The surface covered by the binder is made mostly of loops, with a few helical residues and a little strand alongside. It exposes backbone groups, several acidic side chains and a stretch containing tryptophan, histidine and leucine. It belongs to a CDI immunity protein domain-containing protein from Eubacteriales, and the sequence given may be one domain of that protein.

Target sequence: MRVRIKYSGKYVSEYSPMINYFNRLNDKDFKEAITLFSKDCGFGIDYYSCSFASNWHPLEDGYFESGVQFVDSSGGNERKVIVDYATFYKFLKMACDDYLEDHPEEQNKVEEALKTIRDRYNI

Starting design, a minibinder of 69 residues: MEVKLTQKDGKSILEIGDVIIEINSPVEAKQIKPELLAFFFKEDGIFKKLVYNKLTDEIEIYPGSPRDF

All structures and binding outcomes here come from computation, and none has been measured. In each round a script makes one mutation in the template, meaning the best design so far. Mutations always refer to the binder.

Round 1 tests L36->K, at a strand 5 leucine that rests against target H57 and L59. The predicted verdict is a large loss. The variant cannot be placed on the target with confidence, so its contacts are unknown. A charged amine is probably a poor substitute for leucine's nonpolar tip.

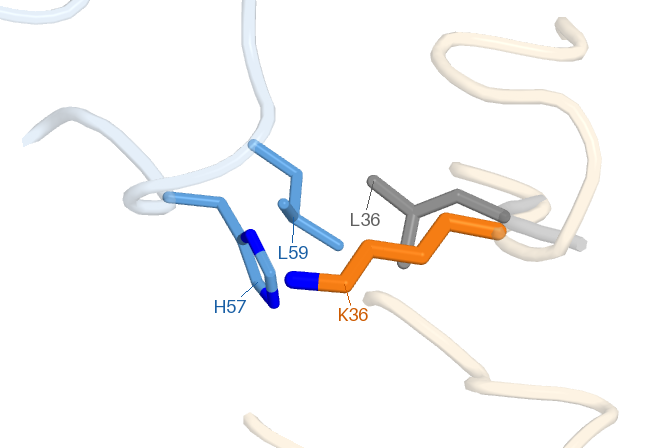
L36->K laid onto the template's pose, with the old side chain in gray, the new one in orange and target H57 and L59 in blue. Dashes in these pictures mark polar contacts in a single prediction; the description keeps to bonds found in a majority of the models.

Round 2 makes Y62->Q in strand 7, where the tyrosine lies against target W56 and H57. Predicted binding strength is far lower than for the template. No reliable pose emerges, but the likely cost is the removal of a broad ring from between aromatic neighbours.

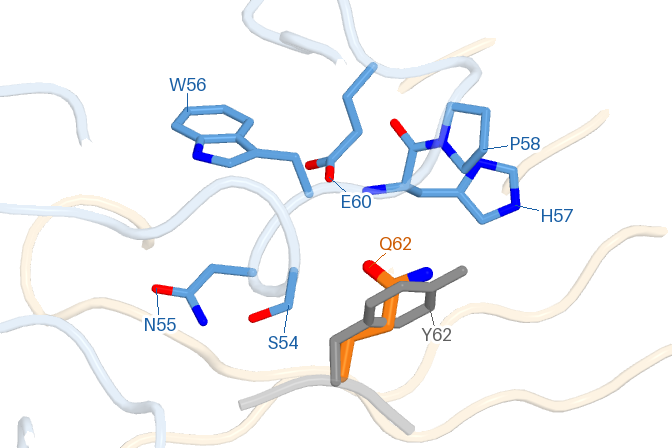
Y62->Q superimposed on the template's pose near target W56 and H57.

Round 3 returns to the leucine beside target H57 and L59 with L36->E. With glutamate in place, the binder is predicted to underperform the template, and its placement is again uncertain. Both charges fare poorly, which suggests that lost nonpolar packing is the common cause. The starting design remains the template.

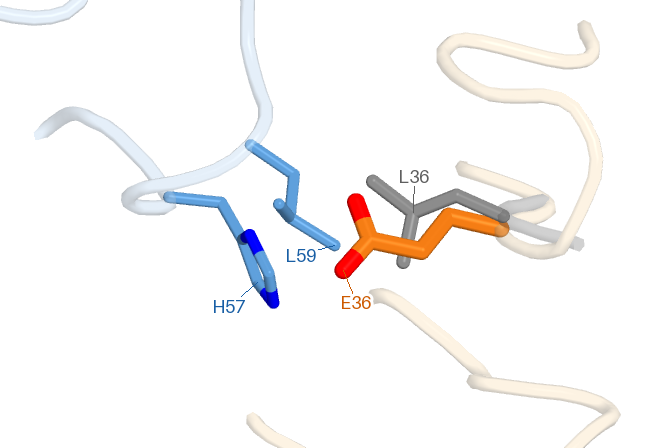
L36->E laid onto the template's pose beside target H57 and L59.

Round 4 tests I46->A, shortening a strand 6 side chain that touches target K39. The computed verdict is a gain, and the mutation is carried forward. Alanine still meets K39, and the backbone of binder D44 now hydrogen bonds to that lysine, while binder P63 loses contact with target C41. The smaller side chain may let the adjacent binder loop settle closer.

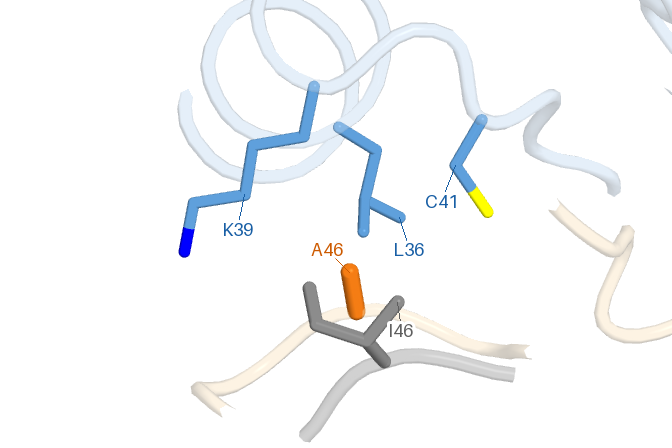
I46->A with target L36, K39 and C41.

Round 5 makes P63->N in strand 7. The proline touches target D40 and forms a backbone hydrogen bond to target N55. Modelled binding is stronger than for the template, so the variant takes its place. Asparagine preserves these interactions, hydrogen bonds to D40 and touches target C41, which binder F47 no longer reaches. Its amide can donate a hydrogen bond to a carboxylate, as proline cannot, and this plausibly accounts for the gain.

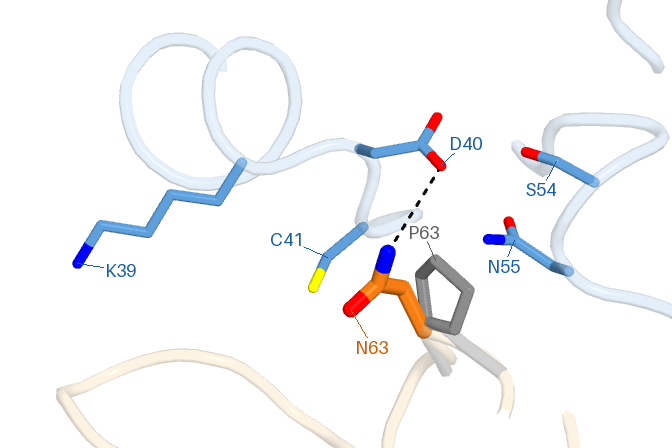
P63->N with target D40, C41 and N55.

Round 6 introduces S65->L at a loop serine lying against target G42. With leucine in place, the binder is expected to roughly match the template, which is retained. Leucine reaches target S51 as well as G42, while binder E35 meets target L59 and binder P66 meets target F43. The added contact apparently brings no net benefit.

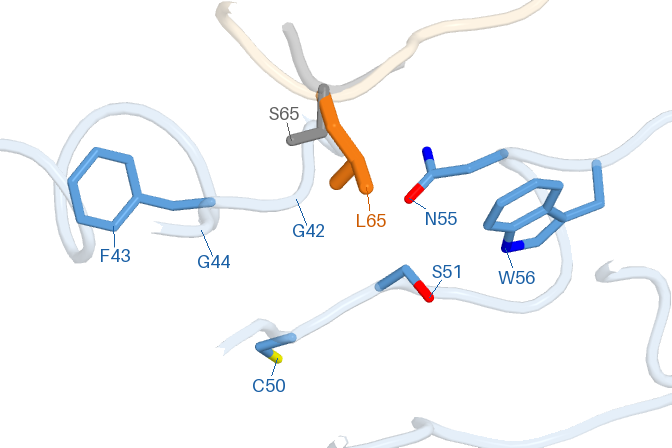
S65->L with target G42, F43 and S51.

Round 7 tests K49->Q in strand 6. The lysine hydrogen bonds to the backbone of target N55 and forms a salt bridge with target E60. The prediction is a large loss. Glutamine keeps the hydrogen bond but gives up the salt bridge. Binder A46 and Y62 also lose contact with target K39 and N55, respectively, and new contacts from binder S65, P66 and R67 do not compensate. A positive charge facing this acidic loop seems important.

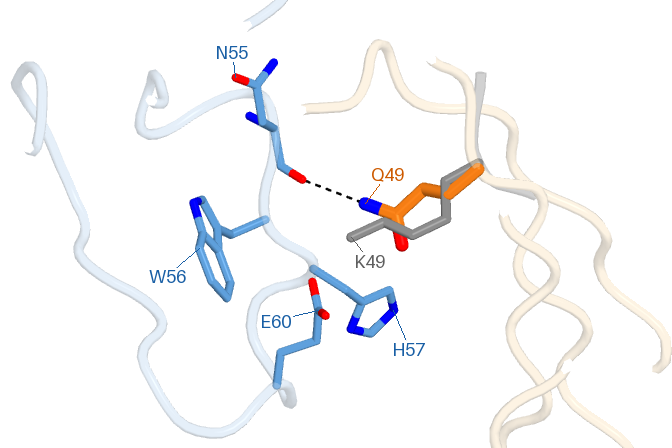
K49->Q with target N55 and E60.

Round 8 makes Y62->N, at a tyrosine that in the current template touches target N55, W56 and H57. Computed binding strength falls below the template's. Asparagine trades that packing for a hydrogen bond to the backbone of target S54. Contacts appear elsewhere, including binder P66 with target L36, but a small amide probably cannot cover the surface that the ring does.

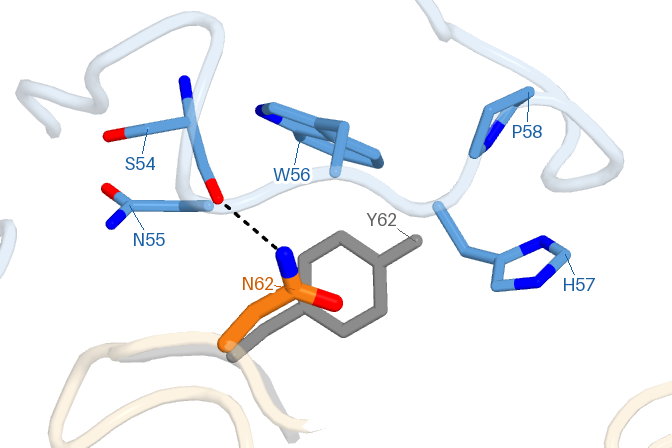
Y62->N with target S54, N55, W56 and H57.

Round 9 repeats Y62->Q, now alongside A46 and N63, again replacing the ring that lies on target N55, W56 and H57. With this mutation, the binder is predicted to trail the template. Glutamine hydrogen bonds to the backbone of target S54 and W56, and binder L36 slips off target H57. As with asparagine, new polar bonds seem a poor exchange for aromatic packing.

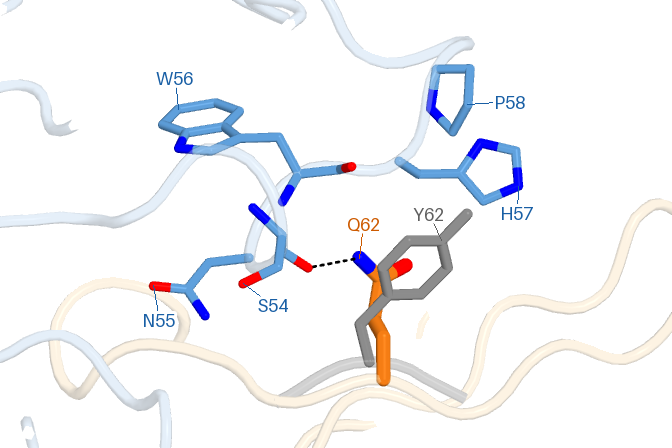
Y62->Q with target residues S54 through P58.

Round 10 tests N63->L. The asparagine hydrogen bonds to target D40, sits against D40 and C41, and bonds through its backbone to target N55. The modelled verdict is a large loss. Leucine retains the packing and the backbone bond, but the bond to D40 disappears, as do the contacts of binder D44 and A46 with target K39. Since leucine and asparagine are similar in size, polarity is the likely difference.

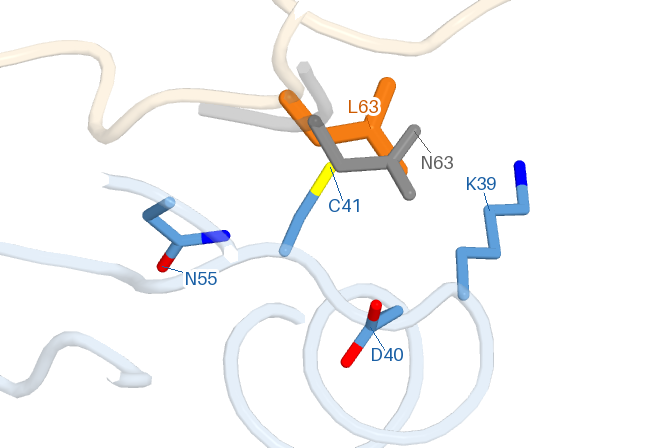
N63->L with target K39, D40, C41 and N55.

Round 11 makes N63->E at the same residue facing target D40, C41 and N55. Binding is predicted to be weaker than for the template. Glutamate touches only D40 and loses the hydrogen bonds, although binder F47 regains target C41. Repulsion between neighbouring carboxylates is a reasonable explanation, and N63 stays.

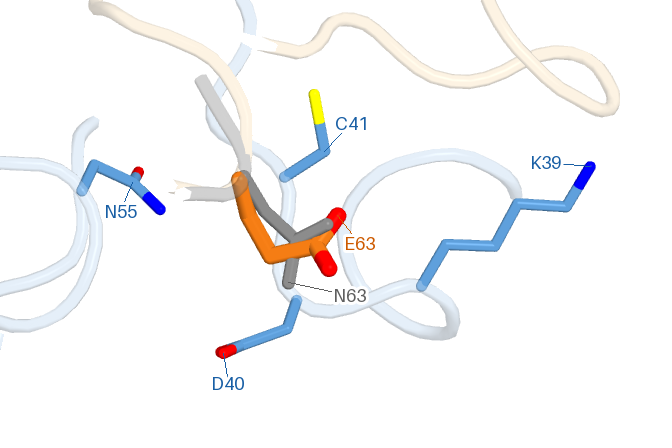
N63->E with target D40, C41 and N55.

Round 12 introduces L36->I, exchanging the leucine on target H57 and L59 for its isomer. With isoleucine in place, the binder is expected to fall short of the template. The side chain reaches L59 but not H57, and binder Y62 parts from target N55. Shape evidently matters along with hydrophobicity, perhaps because branching next to the backbone leaves less bulk at the tip.

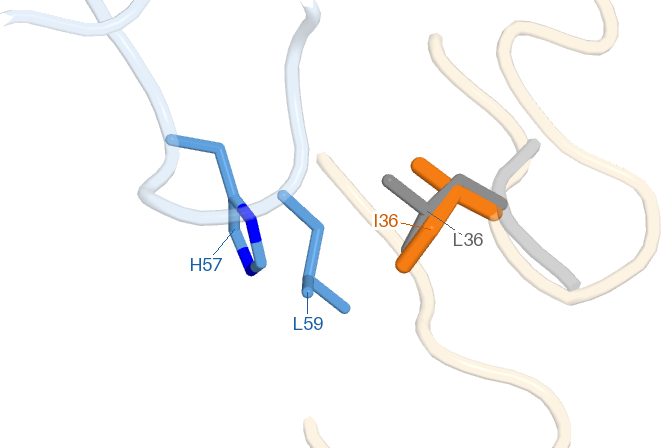
L36->I with target H57 and L59.

Round 13 tests L36->T, again at the contact with target H57 and L59. The computed verdict is a large loss. There is no dependable pose to inspect, but threonine is shorter, branched near the backbone and partly polar, so it probably sacrifices both reach and nonpolar surface.

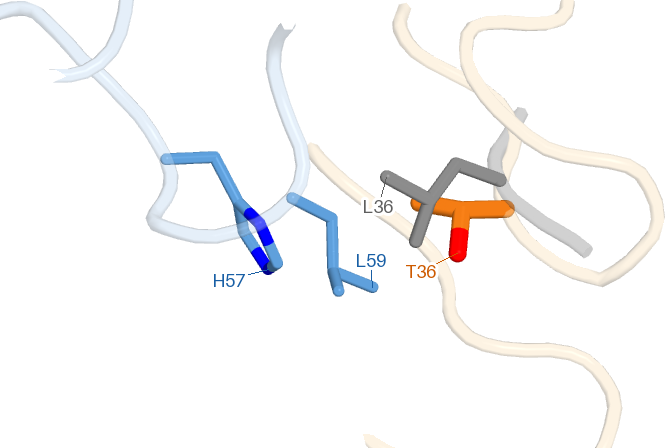
L36->T superimposed on the template's pose beside target H57 and L59.

Round 14 makes G45->W at a loop glycine that only grazes target L36 and K39. Predicted binding strength is far below the template's, and the variant's position on the target is unresolved. The indole may find no room, or the loop may need a backbone shape that glycine adopts more easily.

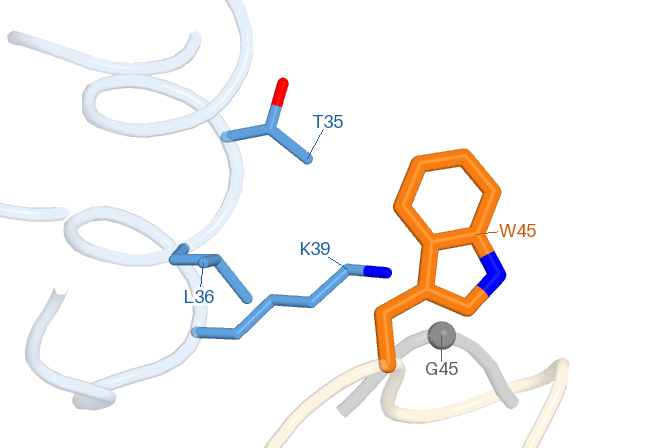
G45->W laid onto the template's pose near target T35, L36 and K39.

Round 15 introduces L36->V, trimming the side chain that spans target H57 and L59. With valine in place, the binder is modelled to underperform the template. Valine misses H57 and merely brushes L59. Binder Y62 loses target N55, and binder D68 comes near the like charge of target E60. Insufficient reach is again the likely cause, and the template still carries only I46->A and P63->N.

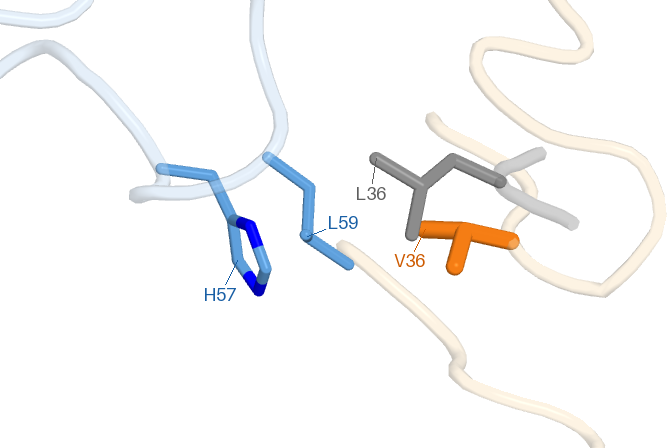
L36->V with target H57 and L59.

Round 16 tests G64->T, at a loop glycine whose backbone hydrogen bonds to that of target G42. The predicted verdict is a large gain, and the variant becomes the template. Threonine gives up that bond and makes only faint contact with target C41, G42 and N55. Elsewhere, binder E35 meets target L59 and binder P66 meets target L36. These contacts do not readily explain so large a change. One possibility is that replacing a flexible glycine steadies the loop in a useful shape.

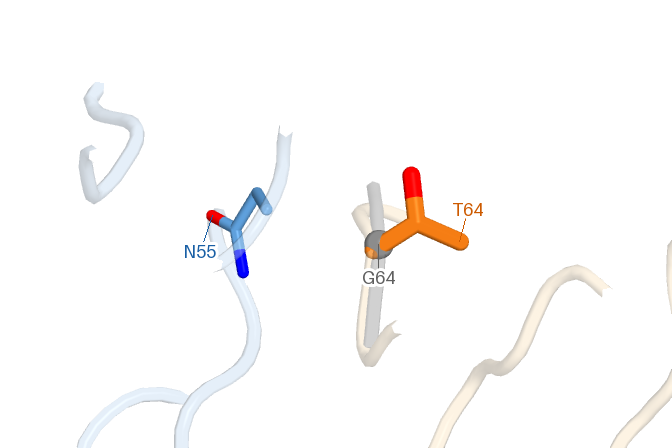
G64->T with target N55.

Round 17 makes P66->D at the loop proline now resting on target L36. Predicted binding strength is about level with the template's, and the mutation is not kept. Aspartate lies against target F43 and hydrogen bonds to the backbone of target G44. Binder R67 bonds to the backbone of target D46, while binder Y62 loses target N55. This part of the loop seems able to exchange one set of contacts for another.

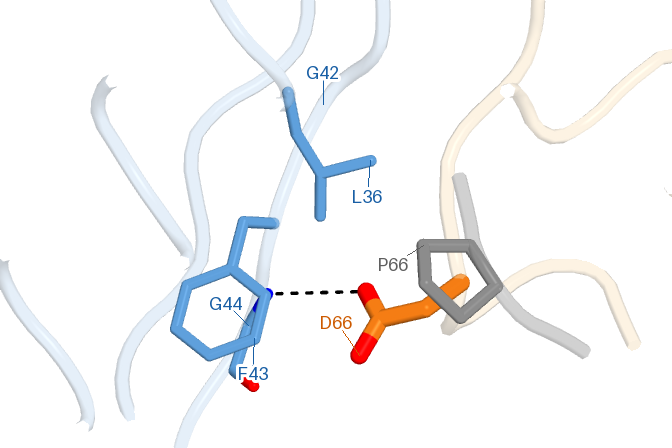
P66->D with target L36, F43 and G44.

The best design overall combines I46->A, P63->N and G64->T. It is predicted to bind far better than the starting design, and its interface is modelled with confidence.

Final sequence: MEVKLTQKDGKSILEIGDVIIEINSPVEAKQIKPELLAFFFKEDGAFKKLVYNKLTDEIEIYNTSPRDF

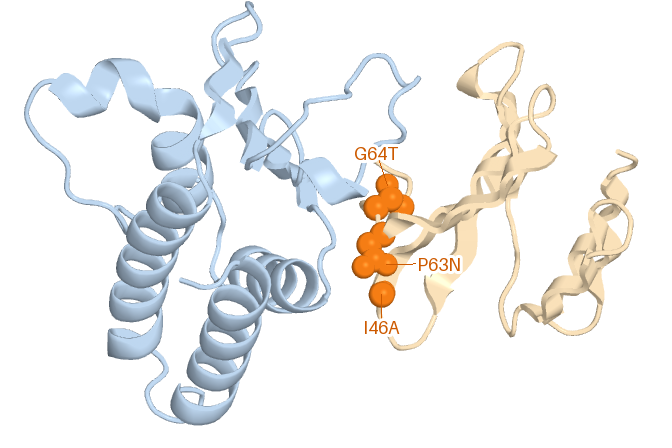
The final complex, with the target in pale blue, the binder in pale orange and the side chains changed by I46->A, P63->N and G64->T as orange spheres.

The predictions favor a binder that holds the target stretch from N55 to D61 through fitted packing and complementary charge. Binder position 36 does best with leucine, which spans target H57 and L59, while the charged, polar and beta-branched replacements tried all rank lower. Position 62 favors tyrosine's ring over an amide against target N55, W56 and H57, and position 49 favors a positive charge opposite target E60. Binder I32, K33, V51 and E60 also contact this stretch, with K33 forming a salt bridge to target D61, but their importance is untested.

Toward target K39 through G42, the predictions favor small side chains: glycine over tryptophan at binder position 45, and alanine over isoleucine at 46. Position 63 does best with asparagine, a neutral polar residue beside target D40, although its hydrogen bond to D40 is not evident in the final model. Threonine is strongly preferred to glycine at 64 despite little direct contact, while 65 and 66 each tolerate the one substitution tried. The changes predicted to be worth avoiding are reshaping binder L36, replacing the ring at 62 with an amide, neutralizing K49, adding a large side chain at 45, and placing a nonpolar or acidic residue at 63.